Biochemist: The target is a Lachnospiraceae protein containing a type I restriction modification DNA specificity domain: MPESWTQGVLADIANITMGQSPSGESFNTQGNGYPFYQGSTDFGTIFPAKRMYTDKPSRYAAVFDTLLSVRAPVGSLNIAYENCCIGRGLASIHGKYDNNIFVRYLLKNNKWYFDNINNNGTTFGSITKDYLFEMPVVIPDGKSIAMFEQKSSLIERQIYENEQQTRKLQNLRDWLLPMLMNGQATIEN

The starting design is a 64-residue minibinder: MKKKKKKKKMTKEQLLQFKKLFWNLLLNIKEDVKLSGLDSEDAVEILEEAFEEIMEEAEKRVEE

Predicted complex (target, then binder):
């Protein structure tokens, strides 16, 4: 039964995980354990790409969660490429009701809310749990959100598949380049 | 007794806010399509169809 839209807060429509950094001794670049992202410096254009791992994960994001920078500079957004561990500079936001893409782009629409924090204080540039949970949101009826999700998910899939292909090509290039510089690669017909 | 068995109708002002919301969502997705490097013509058409369908459904709920 369609409903009129309502007002609420982000926590009404999303699960929010504030990050927590594992101990420094748990980190590696060898691929052991979970991918780890600490803050916006690890963000790429759409997906984080830094190759750091932890074998003692503490807080998690799932693939397609929205990652938000909560330490200075605050407000940057990326999409989790894979299940990962998130450090103290990040929060992970996941839609509660099959509305994940709606929530992601709602966050993009409301960057002003985070920009307010960048303007104040010596401890500024930090988004608290309560500030994020209580972000005012307008919540459309479920039918409208479902129509948006259905069409937007097709595009999300295309973006993700394109990123997967890009990463495969980068890995192939990294494997081949030493061989070509070395003169060892075989030329095939 | 059920209070506020509210109607599903929107005021014209609410419809404008609704349209602005979804239009801005569409623009942000288009930006991500551009940033991703997709050859984006089909993706843009999908988004535009979604916007039109959502707007058509919303207009059915406007108060006269």
């Amino acid at each position: 039964m369609p409903e009129s839209w309502t007002q609420g807060v982000l926590a009404d429509i999303a699960n929010i995980t504030m990050g927590q950094s594992p101990s420094g001794e748990s980190f590696n670049t060898q691929g052991n354990g979970y991918p780890f992202y600490q803050g916006s410096t690890d963000f790429g254009t759409i997906f984080p790409a830094k190759r750091m791992y932890t074998d003692k994960p503490s807080r998690y994001a799932a693939v397609f969660d929205t990652l938000l920078s909560v330490r200075a500079p605050v407000g940057s957004l990326n999409i989790a490429y894979e299940n990962c561990c998130i450090g103290r500079g990040l929060a992970s936001i996941h839609g509660k009701y099959d509305n994940n893409i709606f929530v992601r782009y709602l966050l993009k629409n409301n960057k002003w809310y985070f920009d307010n924090i960048n303007n104040n204080g010596t401890t500024f540039g930090s988004i608290t749990k309560d500030y994020l949970f209580e972000m005012p949101v307008v919540i459309p009826d479920g039918k409208s959100i479902a129509m948006f999700e259905q069409k937007s998910s097709l595009i999300e899939r295309q973006i993700y598949e394109n990123e997967q292909q890009t990463r495969k090509l980068q890995n192939l290039r990294d494997w081949l380049l030493p061989m070509l510089m070395n003169g060892q690669a075989t030329i095939e017909n | 007794m059920k209070k506020k068995k509210k109607k599903k109708k929107m005021t014209k002002e609410q419809l404008l806010q609704f349209k602005k919301l979804f239009w801005n969502l569409l623009l942000n997705i288009k930006e991500d399509v551009k940033l991703s490097g997709l050859d984006s013509e089909d993706a843009v058409e999908i988004l535009e169809e979604a916007f039109e369908e959502i707007m058509e459904e919303a207009e059915k709920r406007v108060e006269e």

Where do they meet?

Structural biologist: Two binder helices lie against a mostly helical site, where the target's F102, Y105, F148, I155 and I159 offer nonpolar surface, with K108, D141, K143 and K151 nearby. All structures and effects on binding here are computed, not measured.

Biochemist: Does S36F in the binder weaken or strengthen its grip?

Structural biologist: It weakens the predicted grip greatly. S36, on the first helix, rests against the target's I159 and makes a backbone hydrogen bond to N162. With phenylalanine, no reliable binding arrangement emerges, so perhaps the ring is too bulky here.

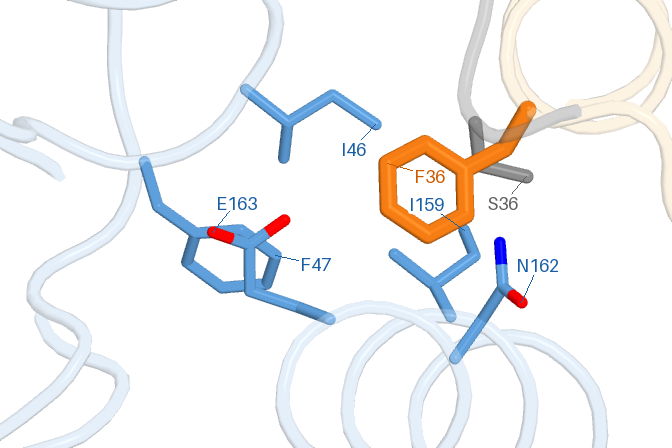
S36F near the target's I159 and N162, with the old side chain gray, the new one orange and target residues blue. These views use one predicted model apiece and draw its polar contacts as dashes; some don't hold up in repeat predictions, and the text doesn't count them.

Biochemist: Does the I29L design gain or lose affinity?

Structural biologist: Neither, to judge by the prediction. On the first helix, I29 meets the target's Y105, F148 and I155. Leucine keeps Y105 and trades the others for S152, apparently an even exchange. The start remains our working design.

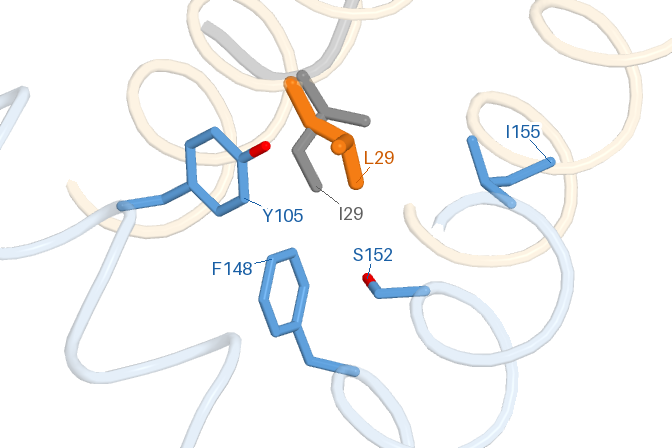
I29L with the target's Y105, F148, S152 and I155.

Biochemist: Do L38H and A43L together reduce the hold?

Structural biologist: Yes, the modelled hold is reduced. L38, in the loop between the helices, lies against the target's Q158, I159 and N162. Histidine keeps only N162, hydrogen bonding to its backbone, while L43 on the second helix settles against Q158. Lost nonpolar contact with I159 may matter, but the mutations can't be separated.

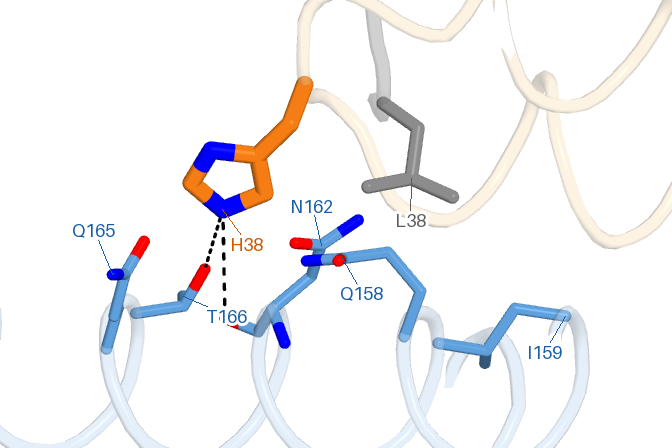
L38H beside the target's Q158, I159 and N162.

Biochemist: How would a binder carrying L25E and I54L fare?

Structural biologist: Likely far worse than the working design. L25, on the first helix, nestles among the target's F102, Y105 and F148, whereas glutamate finds no lasting contact. On the second helix, L54 keeps F148 but exchanges M147 for S144. I suspect the cost of putting a charge among aromatic rings, though either mutation could contribute.

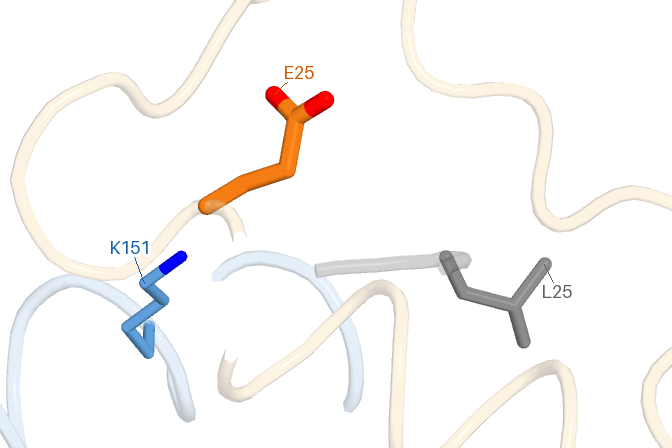
L25E and the target's K151, with the old binder laid onto the new pose.

Biochemist: Would switching to L21M improve our binder?

Structural biologist: No, it's predicted to be a lateral move. Methionine preserves this first-helix position's contact with the target's P140 and adds a backbone hydrogen bond to N109, while the binder's E53 loses its salt bridge to K151. A flexible nonpolar replacement seems tolerated.

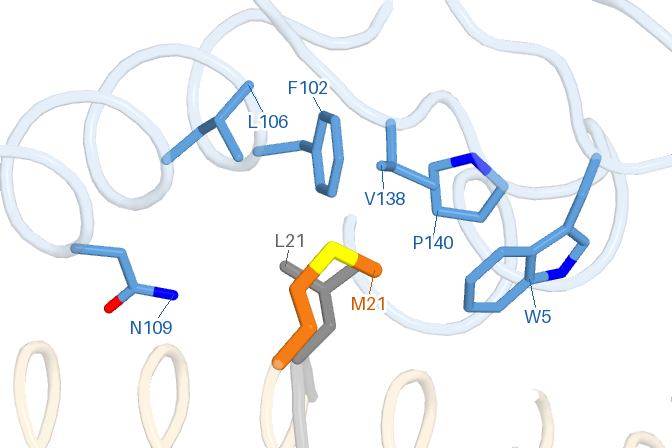
L21M with the target's W5, N109 and P140.

Biochemist: What does L25H do to the grip?

Structural biologist: The computed grip is much weaker. Histidine retains leucine's aromatic neighbours on the target, adds L106, and hydrogen bonds to N109 and the backbone of F102. Yet more contacts needn't mean a better fit. Burying a polar ring probably costs more than those bonds repay.

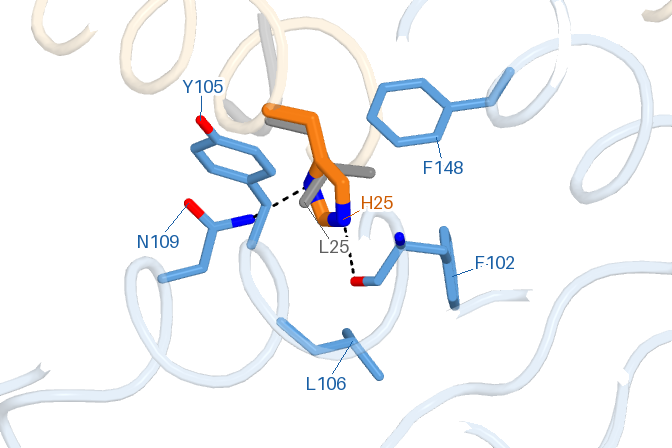
L25H among the target's F102, Y105, L106, N109 and F148.

Biochemist: Is affinity gained or lost with G37R?

Structural biologist: Predicted affinity drops sharply. Both residues only graze the target's N162, so the contacts don't explain it. Glycine can adopt backbone angles that other residues resist, and the binder's loop may need that.

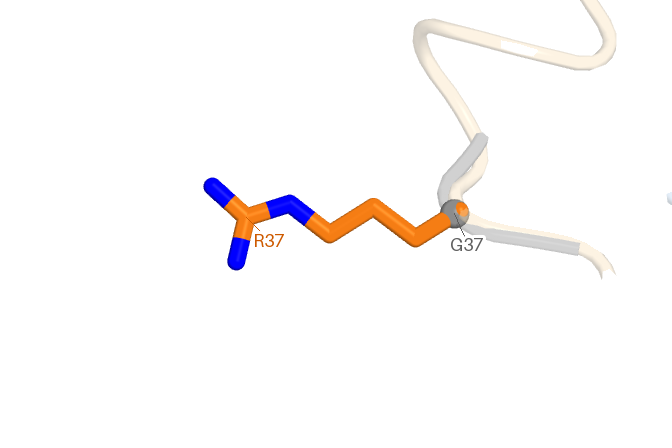
G37R, with no target residue close enough to be drawn.

Biochemist: Do L21V and L25E together loosen the hold?

Structural biologist: Yes, severely, according to the prediction. The original leucines cover the target's P140 and its aromatic cluster, and this design can't be placed with confidence. Glutamate at binder position 25 is again the suspect, but valine's share is unknown.

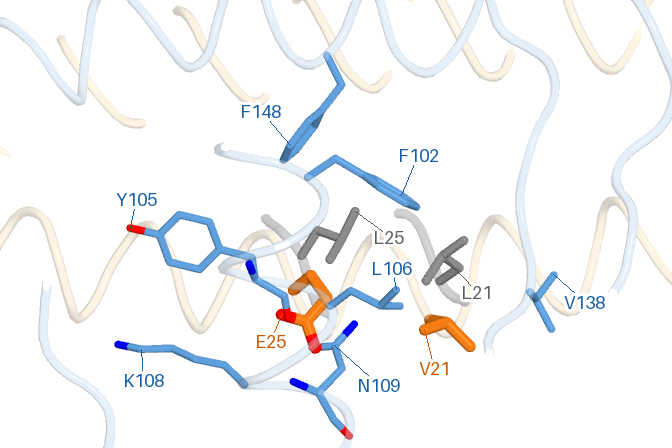
L25E and L21V laid onto the earlier design's pose, near the target's F102, Y105 and F148.

Biochemist: How would Q14E compare with the working design?

Structural biologist: Likely on par. Q14, early in the first helix, has no consistent partner, and glutamate merely brushes the target's W5. A charge so peripheral can presumably stay in water.

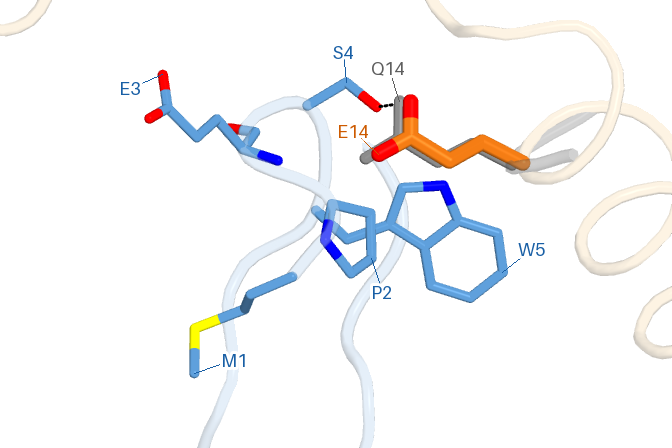
Q14E near the target's M1 through W5.

Biochemist: Would adopting L38E with A43Y be an improvement?

Structural biologist: No, a predicted setback. Glutamate gives up the target's I159 and hardly reaches Q158 or N162. Tyrosine fits against I155 and Q158, hydrogen bonding to the latter, while the binder's S36 loses its backbone bond to N162. Both designs with a polar residue at 38 suffer, but both also enlarge residue 43, so the cause stays open.

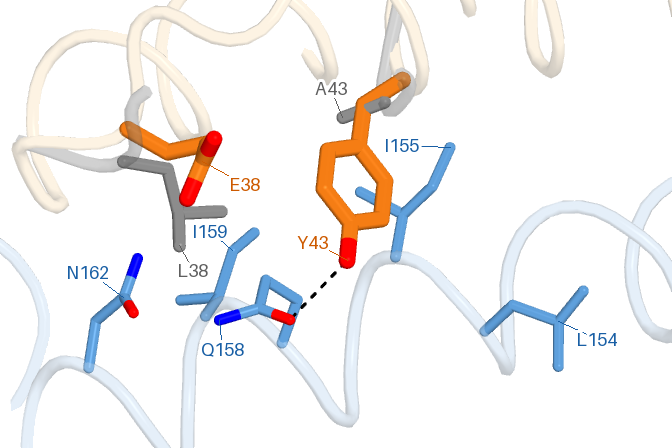
L38E and A43Y with the target's I155, Q158, I159 and N162.

Biochemist: Does L47I strengthen or weaken the grip?

Structural biologist: Neither; the modelled grip is essentially unchanged. Both isomers reach from the second helix to the target's I155, suggesting that either shape supplies enough nonpolar surface.

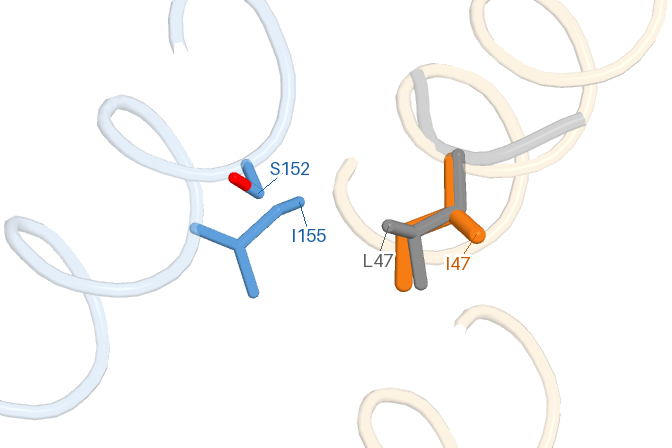
L47I beside the target's S152 and I155.

Biochemist: Does the design with M10W and L25A gain or lose affinity?

Structural biologist: It's expected to lose a great deal, and no trustworthy complex emerges. M10, just before the first helix, only skims the target's W5, whereas L25 fills the space among F102, Y105 and F148. Alanine would plausibly leave a cavity there, although the tryptophan could also interfere.

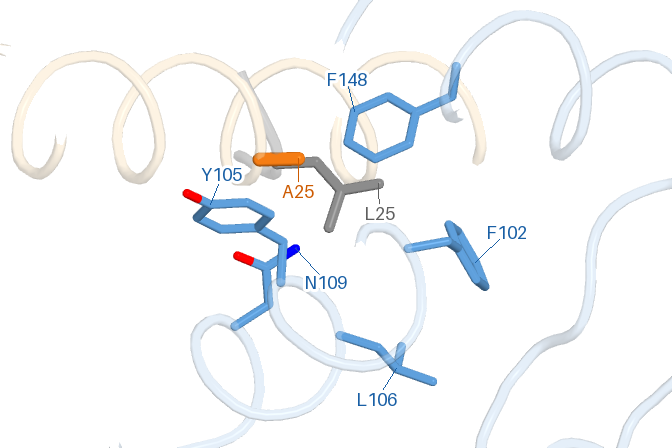
L25A with the target's F102, Y105 and F148.

Biochemist: Do K8G and I29V reduce the hold?

Structural biologist: No, the predicted hold becomes firmer, and both enter the working design. In the binder's N-terminal tail, K8 grazes the target's P2 and S4, and glycine grazes E3. Valine keeps isoleucine's partners, Y105, F148 and I155. Its compact, branched shape may suit that spot, but the contacts reveal no clear cause, and neither mutation can take the credit alone.

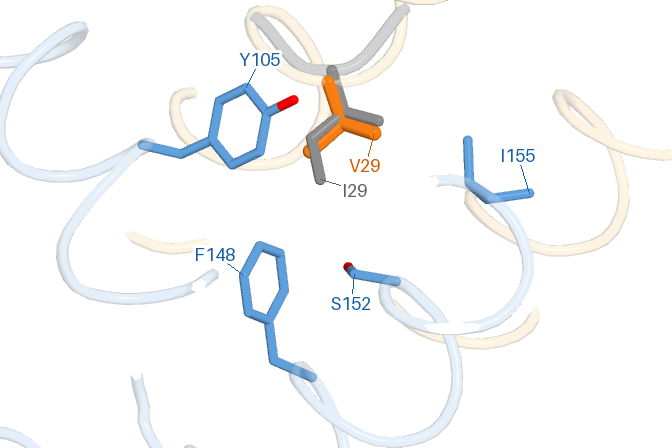
I29V with the target's Y105, F148 and I155.

Biochemist: How would that working design fare with E57Y?

Structural biologist: Likely better, so Y57 is carried forward. E57, on the second helix, touches the target's M147 and forms a salt bridge with K143. Tyrosine lies across D141, K143, S144 and M147 and hydrogen bonds to D141. Elsewhere, the binder's R61 loses its salt bridge to D141, and E49 gains one to K151. Broad coverage with a polar tip seems to suit this mixed surface.

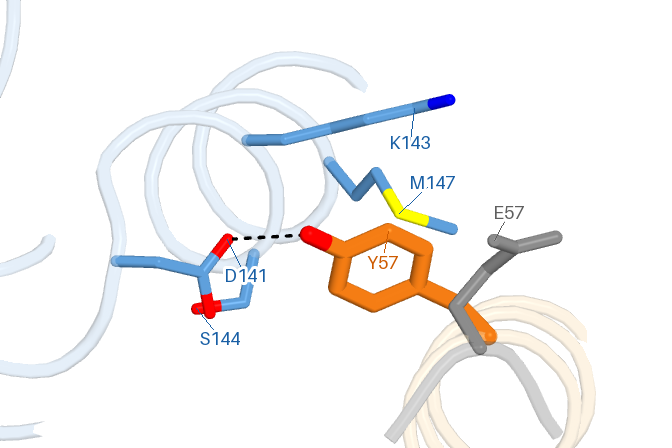
E57Y against the target's D141, K143, S144 and M147.

Biochemist: Would moving to L26F improve things?

Structural biologist: Yes, it's a computed improvement and joins the working design. Both side chains reach from the first helix to the target's F148, but phenylalanine offers ring-to-ring contact, which may fit better. The binder's Q14 also gains contact with W5, and F18 with P140. Its E49 and E53 lose their salt bridges to K151, so those appear dispensable.

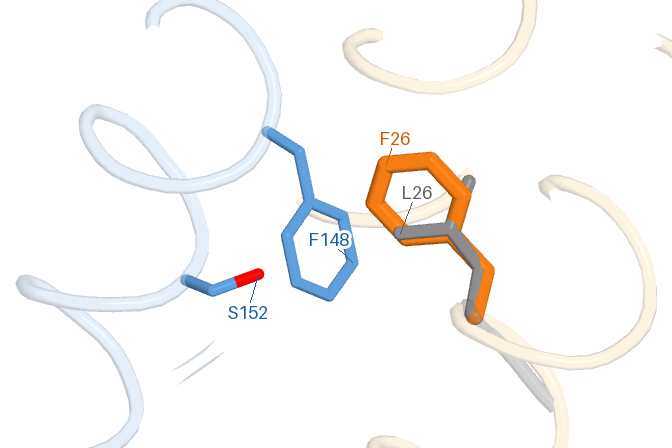
L26F beside the target's F148 and S152.

Biochemist: Is the grip stronger or weaker with E53N?

Structural biologist: The prediction is about the same, so E53 stays. In the working design, this second-helix glutamate only brushes the target's M147 and K151, and asparagine brushes just M147. There is apparently little to lose by removing the charge.

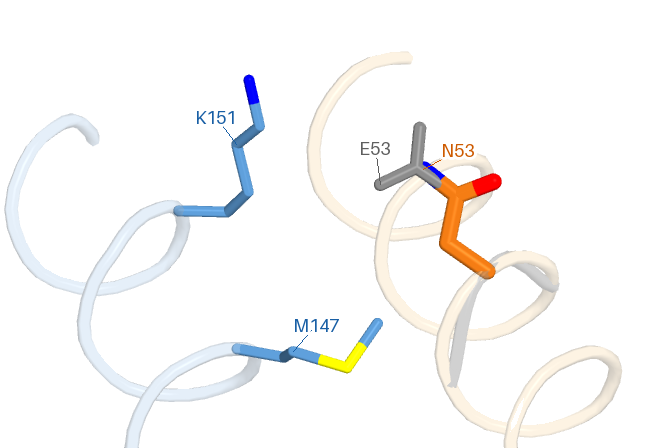
E53N near the target's M147 and K151.

Biochemist: Does the L21F design gain or lose affinity?

Structural biologist: Neither; expected affinity is similar, and L21 stays. Phenylalanine keeps the target's W5 and P140 and extends to F102 and L106. The binder's Q14 and Q17 pick up hydrogen bonds to the backbone of M1, but Q14 leaves W5, F18 leaves P140 and Y57 leaves S144. The gains and losses may cancel.

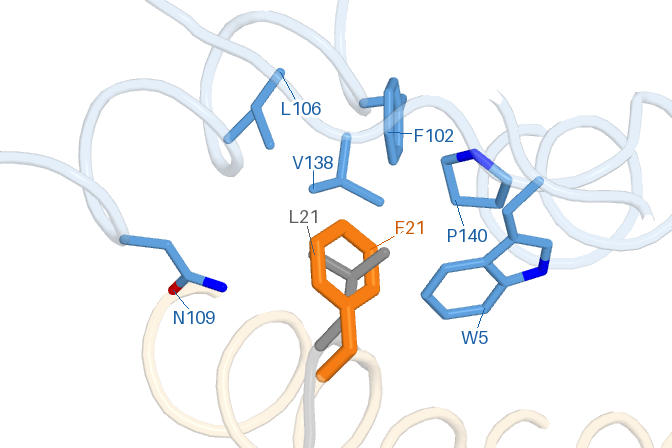
L21F with the target's W5, F102, L106 and P140.

Biochemist: Which design comes out best overall?

Structural biologist: The one carrying K8G, I29V, E57Y and L26F. It is predicted to bind far better than the start, with a confidently modelled interface: MKKKKKKGKMTKEQLLQFKKLFWNLFLNVKEDVKLSGLDSEDAVEILEEAFEEIMEYAEKRVEE

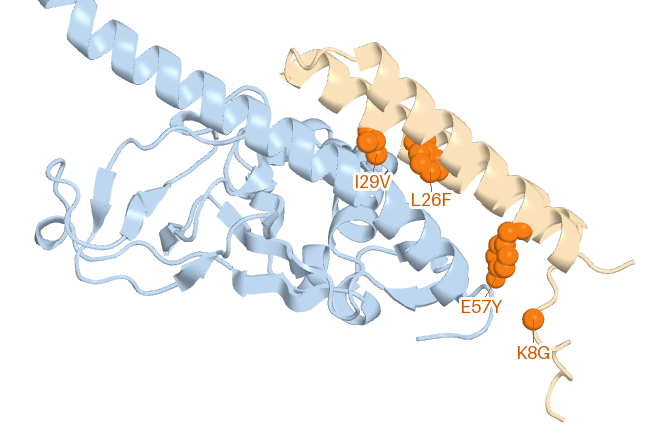
The whole final complex, with the target pale blue, the binder pale orange and side chains that differ from the start as orange spheres.

Biochemist: So what does this target want from a binder?

Structural biologist: The predictions favor a nonpolar core on the binder's first helix. Leucine at 25 fits among the target's F102, Y105 and F148, and every design replacing it fares far worse. Around it, they favor phenylalanine at 26 against F148 and an aliphatic residue at 29, where valine does best, though only in company with K8G. Position 21 accepts leucine, methionine or phenylalanine.

On the second helix, they favor tyrosine at 57, spanning the target's D141 to M147, and either leucine or isoleucine at 47. The binder's F18, F22 and I46 add nonpolar contact, while N28 and D32 bond to the target's N109, Y105 and K108, though none of these is probed by mutation. Charge at binder positions 14 and 53 seems to matter little.

Around the turn, the predictions favor keeping the small S36 and G37, and the L38 and A43 pairing. They argue against bulk at 36 or 37, a polar 38 combined with a larger 43, and a polar or undersized residue at 25, even one that adds hydrogen bonds.